Mutating a minibinder against a fish immunoglobulin V-set domain

A phenylalanine in a loop, flanked by an arginine and a serine, was the landmark of this site on an immunoglobulin V-set domain-containing protein from Percomorphaceae. The starting binder was a helical miniprotein of 66 residues.

Target sequence: MKTPGVFFSCAILRLFYLAGSLQLTCDKAGITAHIGGEFVLACNYDTNRFRFSKKYWCRGDSSRTCEILADSERIHKTGRSIIVDAGRRGLYVKVTNLQFDDTGAYWVGIDKVYADIMTSVSVVITEGKTTFFLMISLERVHQLVCYHIIPNIYVLH

Starting binder: NLLFEKMKKLIKEYDFDEEMKEIFSNFMKNGGSESEMEKIYKEMLKRLKRKKNFDKIEKFAKEFLQ

That phenylalanine, target F52, touched binder D17, R47 and K51. The binder's second helix began against target N48 and R49, while its third ran from target V113 and Y114, past F52, to the strands carrying V84 and Y92. The structures were modelled, and every effect on binding described here is a prediction drawn from them, not a measurement.

Mutant 1. K62Y/L65V altered the end of helix 3, where binder K62 grazed target R89 and L65 rested on R89 and Y92. The pair was predicted to be neutral, and the starting design remained the running best. The tyrosine lay against R89, the shorter valine reached only Y92, and binder F60 left target I75. The contact gained may simply have offset those lost.

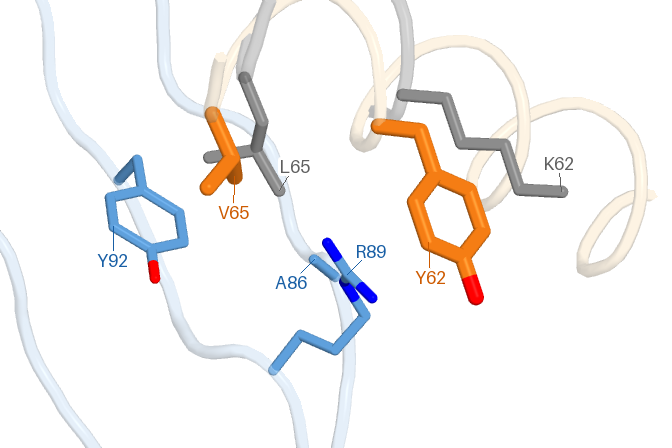
K62Y/L65V near target A86, R89 and Y92, with old side chains in gray, new ones in orange and target residues in blue. Dashes in these pictures mark polar contacts in a single prediction; the description keeps to bonds found in a majority of the models.

Mutant 2. R50L/A61P also fell in helix 3. Binder R50 had hydrogen-bonded to the backbone of target F52, leaned on target S53 and K54, and formed a salt bridge with E73; binder A61 had touched target A86. The mutations were predicted to destabilize the complex severely and were dropped. The binder could not be placed reliably, leaving no contacts to read, but proline was a natural suspect because it lacks the amide hydrogen that a helix needs.

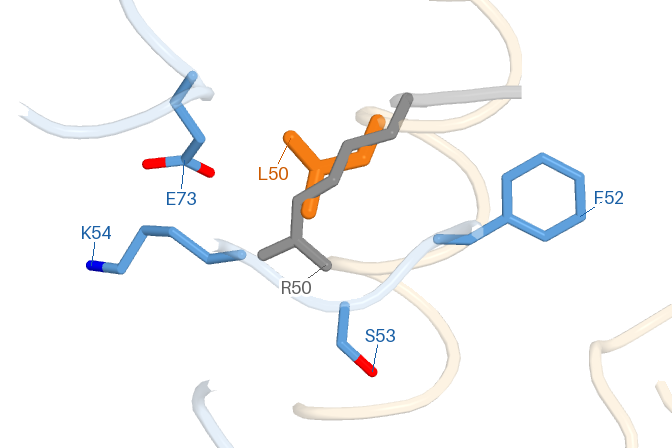
R50L beside target F52, S53, K54 and E73.

Mutant 3. E18L/R50L combined the same arginine replacement with a mutation in helix 2, where binder E18 had lain against target N48 and R49. Predicted affinity rose, and this became the running best. L18 kept the backbone hydrogen bond to N48, which needs no particular side chain. L50 traded the arginine's polar bonds for packing against target F52, while binder K49 took over the salt bridge to target E73. Nonpolar cover for the phenylalanine plausibly helped, although neither mutation was tested alone.

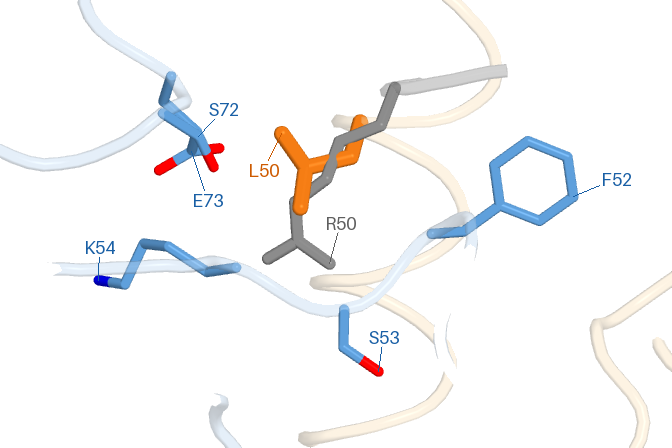
R50L among target F52, S53, K54, S72 and E73.

Mutant 4. K51S/F54K replaced helix 3 residues that both touched target F52, with binder F54 also lying against target R51. The result was a predicted loss, and neither mutation was kept. Both new side chains still reached F52, and salt bridges appeared from binder K46 to target D111 and from binder E58 to target R51. These apparently did not repay the nonpolar surface removed beside the loop.

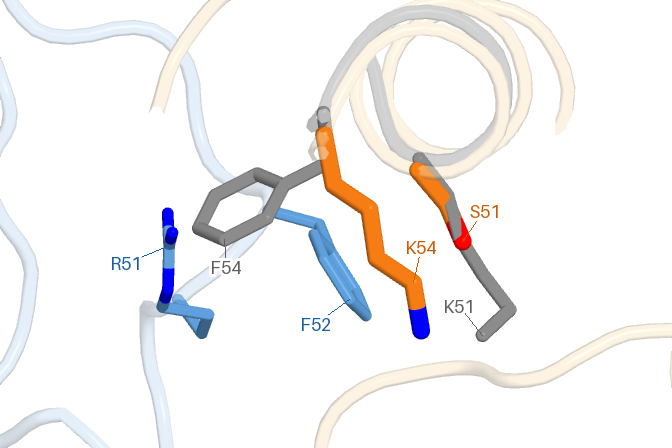
Binder K51S/F54K next to target R51 and F52.

Mutant 5. F16M/F54K/F60N removed three binder phenylalanines: F16 in a loop with no lasting target contact, F54 on target R51 and F52, and F60 on target I75 and V84. Together they were predicted to impair binding and were set aside. M16 stayed off the interface, the lysine only brushed F52, and N60 hydrogen-bonded to the I75 backbone but gave up V84. Binder I57 also left I75, so thinner hydrophobic packing was a likely cause.

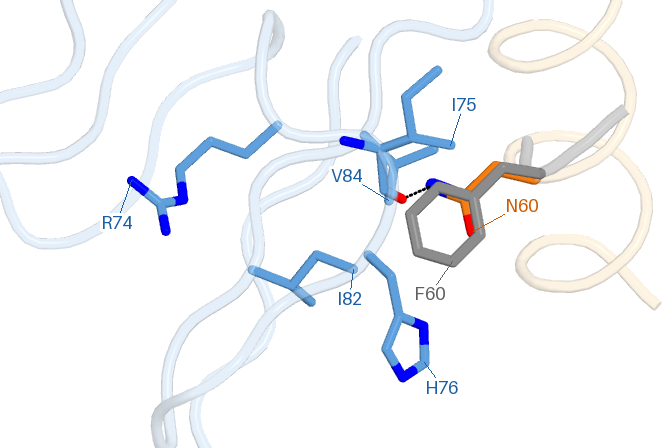
F60N facing target I75, H76, I82 and V84.

Mutant 6. F54K/A61P changed the binder's ring on target R51 and F52 and its alanine on target A86. Predicted affinity fell sharply, and mutant 3 stayed the running best. The lysine gained a salt bridge to target D85 and the proline met V84, but binder K56 and F60 came off target I75, and L65 off target R89. Both A61P mutants had now suffered large predicted losses, which suggested that proline distorted the end of helix 3.

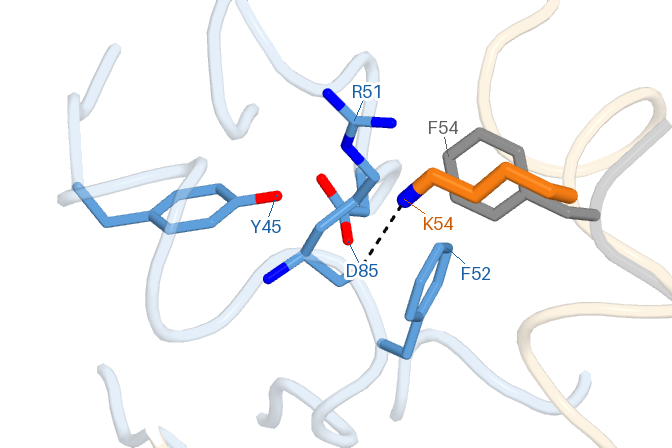
Binder F54K with target Y45, R51, F52 and D85.

Mutant 7. R47K/F54K/K62E spanned helix 3, where R47 had rested on target F52, F54 on R51 and F52, and K62 just within reach of target R89. The combination was predicted to be beneficial and became the running best. Binder K47 and E19 both gained hydrogen bonds to target S53. Binder K54 bonded to the target R51 backbone and paired with D85, and E62 paired with R89, although binder K49 released target E73. Since F54K had previously accompanied only predicted losses, the S53 bonds or the acid facing R89 seemed the likelier source of the gain.

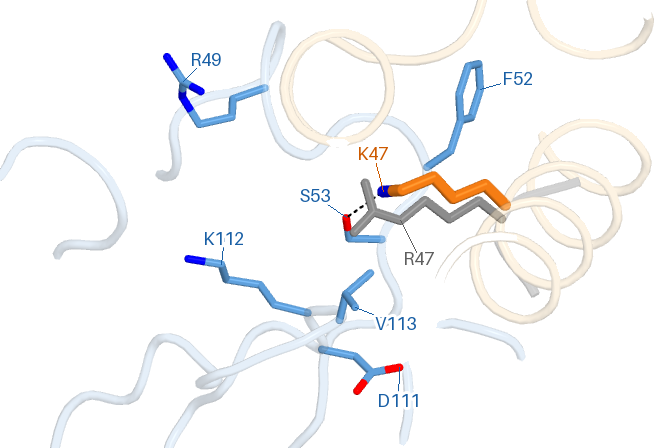
R47K near target R49, F52, S53 and D111.

Mutant 8. D17S/E22P/F64W reached widely separated parts of the interface. Binder loop residue D17 had touched target R49 and hydrogen-bonded to the F52 backbone, E22 in helix 2 had paired with R49, and F64 had covered target I82, V84 and K94. The mutant was predicted to be strongly deleterious and was discarded. No dependable binding mode emerged. Removing the acids around R49 while putting proline into a helix could explain that, though the bulky tryptophan could not be cleared.

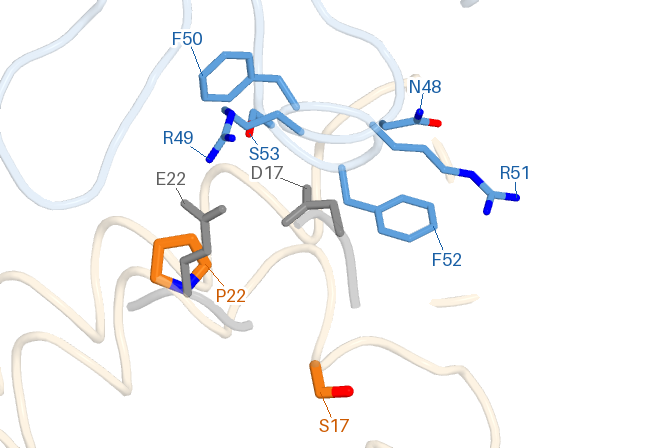
D17S/E22P laid onto the earlier design's pose, near target N48, R49 and F52.

Mutant 9. E36D/F60V shortened two helix 3 side chains: E36 had hydrogen-bonded to target Y114, and F60 had spread over target I75, H76, I82 and V84. Predicted affinity hardly moved, so mutant 7 was retained. D36 scarcely reached Y114 and V60 held only I75, while binder K49 regained its salt bridge to target E73. Either that bridge compensated, or a small hydrophobic residue sufficed at position 60.

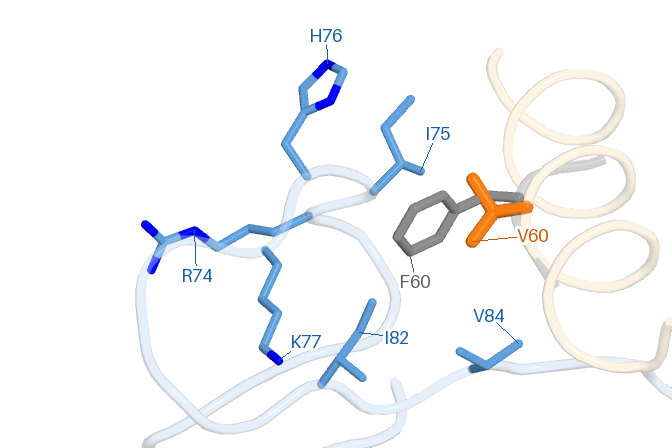
F60V opposite target I75, H76, I82 and V84.

Mutant 10. I23M/E62H exchanged the helix 2 isoleucine on target V113 and the helix 3 glutamate paired with target R89. The changes were predicted to be neutral and were not carried forward. Methionine still lay on V113, and histidine hydrogen-bonded to R89. Each seemed to do its predecessor's job, which suggested that a full negative charge was optional at position 62.

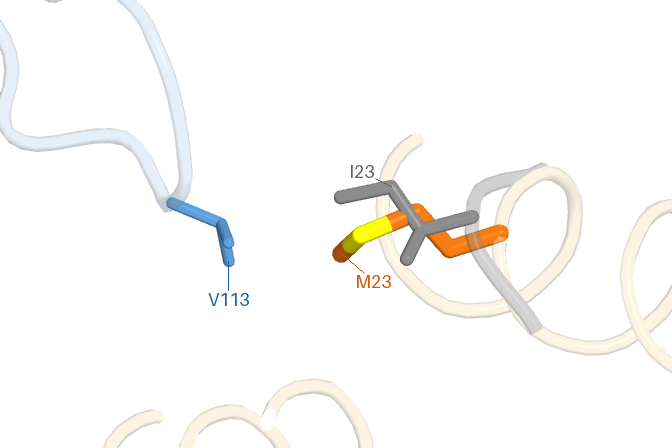
I23M against target V113.

Mutant 11. M37K/K47R put a charge at a helix 3 position with no persistent target contact and restored arginine where K47 had touched target F52 and bonded to S53. This was predicted to destabilize the complex, leaving the running best unchanged. R47 kept F52, but neither it nor binder E19 bonded to S53. That mirrored mutant 7 and suggested that lysine fitted this polar spot better, although losing M37 might also have disturbed the binder's own packing.

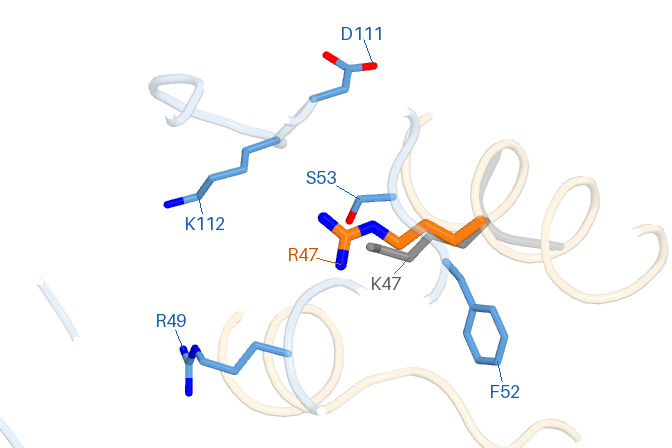
K47R near target F52, S53, D111 and K112.

Mutant 12. L50I/K54W changed the binder's leucine on target F52, S53, K54 and E73, and its lysine that had touched F52 and bonded to target R51 and D85. The pair was predicted to improve binding and became the running best. I50 kept the leucine's partners, while W54 gave up the polar bonds and lay across target R51, F52, D85 and G87. The broad indole surface was the more obvious explanation, but a better fit by isoleucine may have contributed.

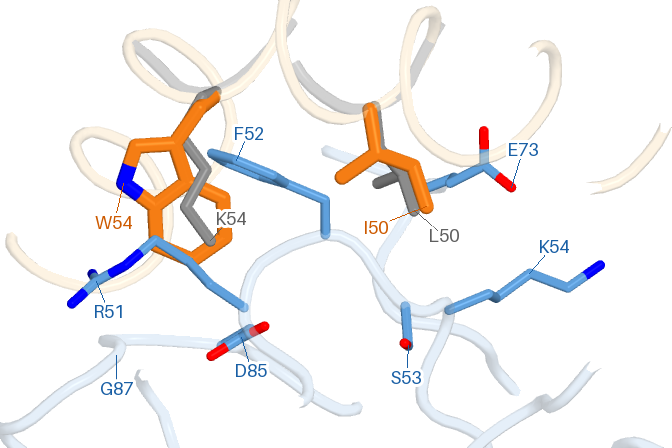
Binder L50I/K54W among target R51, F52, E73, D85 and G87.

Mutant 13. K39R/W54Y replaced the helix 3 lysine on target V113 and the tryptophan spanning target R51, F52, D85 and G87. Neither a gain nor a loss was predicted, and mutant 12 stood. R39 shifted to target Y114, and Y54 covered only R51 and F52. Binder E19 lost its bond to target S53 but found the V113 backbone, and binder I23 reached Y114, perhaps making up for the smaller ring.

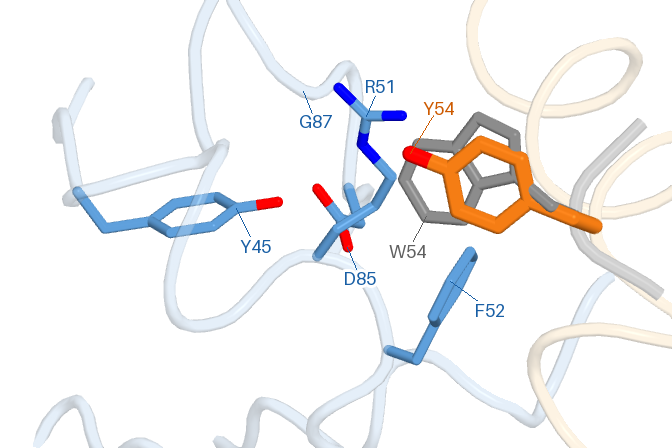
Binder W54Y beside target R51, F52, D85 and G87.

Mutant 14. D17L/E19K altered the entrance to helix 2. D17 had bonded to the target F52 backbone, while E19 had bonded to target S53 and the R49 backbone and nestled against F50 and K112. A large predicted loss followed, and the mutant was dropped. The binder found no convincing position on the target. Leucine cannot make aspartate's side-chain hydrogen bonds, and a lysine near target R49 and K112 would probably be repelled.

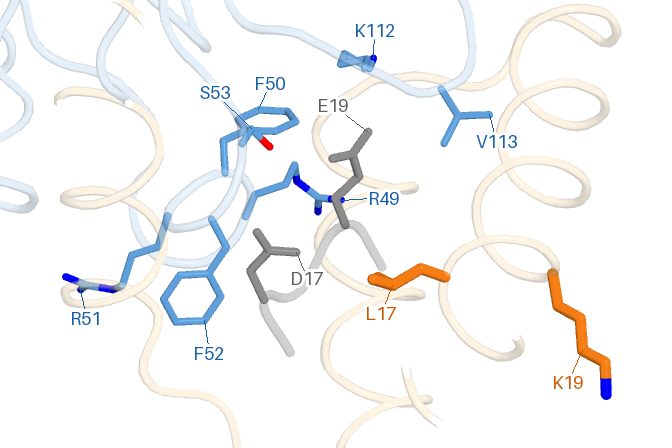
D17L/E19K laid onto the earlier design's pose, near target R49, F52, S53 and K112.

Mutant 15. F64N/L65S made the tip of helix 3 polar, where F64 had covered target V84, Y92 and K94, and L65 had touched Y92. Predicted affinity was essentially unchanged, and the running best stayed. N64 hydrogen-bonded to target K77 and met I82, S65 remained on Y92, and binder E58 paired with target R89. This edge of the site seemed to accept polar contacts in place of hydrophobic ones.

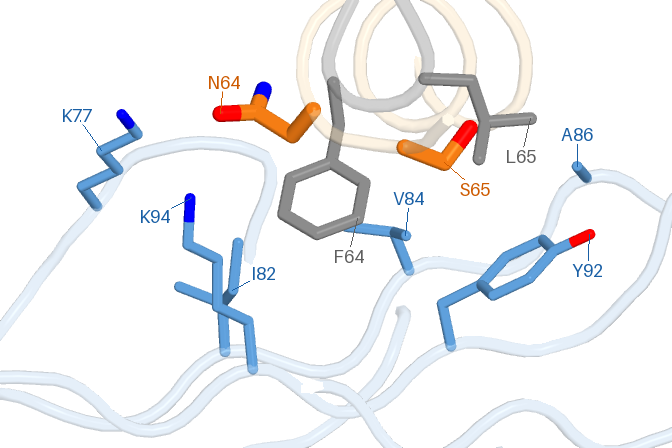
F64N/L65S over target K77, I82, V84, Y92 and K94.

Mutant 16. I50R/W54F/E62K returned three binder positions to their starting residues. I50 and W54 had flanked target F52, and E62 had paired with target R89. The reversions were predicted to be deleterious and were not kept. R50 recovered its bonds to the F52 backbone and target E73, but F54 touched only target R51, and K62 put a positive charge beside R89. Reduced aromatic cover and charge repulsion probably both counted, though their shares could not be separated.

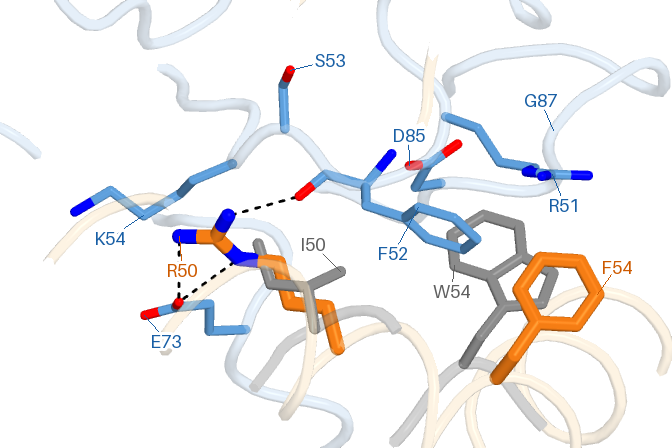
Binder I50R/W54F with target R51, F52, E73 and D85.

Mutant 17. E5A/K51A/K56E changed a helix 1 glutamate with no stable target contact and two helix 3 lysines, K51 on target F52 and K56 on target I75. The set was predicted to impair binding greatly and was discarded. With no reliable complex, the contacts could not explain why. Shortening K51 had also accompanied a predicted loss in mutant 4, hinting that its long aliphatic stem mattered beside F52.

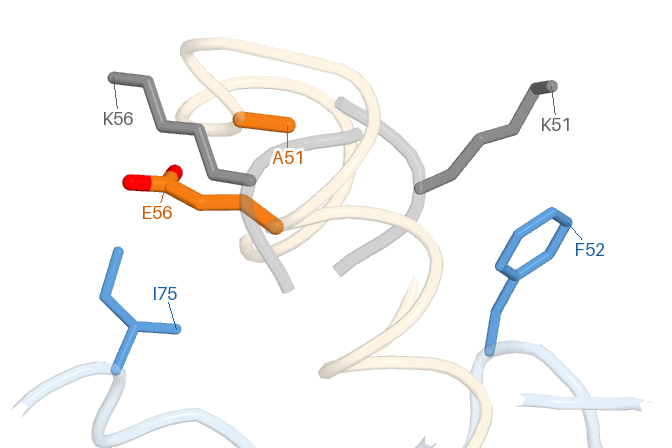
K51A/K56E laid onto the earlier design's pose, near target F52 and I75.

The best design overall was mutant 12, which carried E18L/R47K/R50I/F54W/K62E relative to the start. It showed a large predicted gain over that design, and its interface was modelled with confidence.

Final binder: NLLFEKMKKLIKEYDFDLEMKEIFSNFMKNGGSESEMEKIYKEMLKKLKIKKNWDKIEKFAEEFLQ

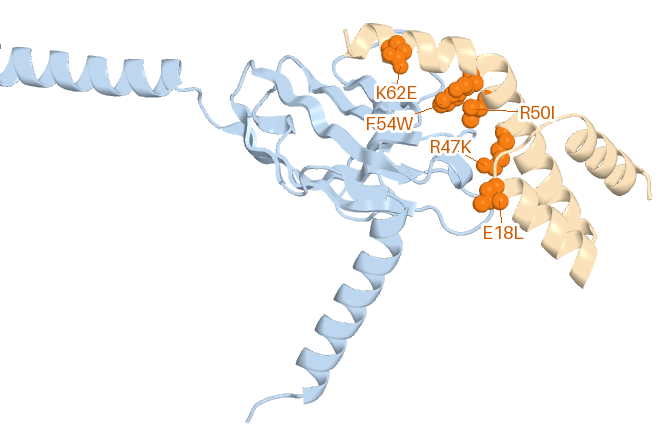
The whole final complex, with the target in pale blue, the binder in pale orange and side chains that differ from the start as orange spheres.

The predictions favored a binder that surrounded target F52 with nonpolar surface: isoleucine or leucine at position 50, a broad aromatic at 54 (tryptophan, with tyrosine comparable), and the long stems of K47 and K51. Around that center they favored matched polar groups, with lysine at 47 bonding to target S53, acids at 17, 19 and 22 near target R49 and K112, and glutamate or histidine at 62 facing target R89. Because mutations always came in groups, each of these preferences is an inference.

Binder positions 23, 36, 39, 64 and 65 tolerated change, and position 60 accepted a smaller hydrophobic residue against target I75. The predictions argued against arginine at 47 or 50 and lysine at 62. The largest predicted losses came with proline in the interface helices, removal of the acids around the start of helix 2, and the set that replaced K51 and K56 together, so those are the changes most worth avoiding.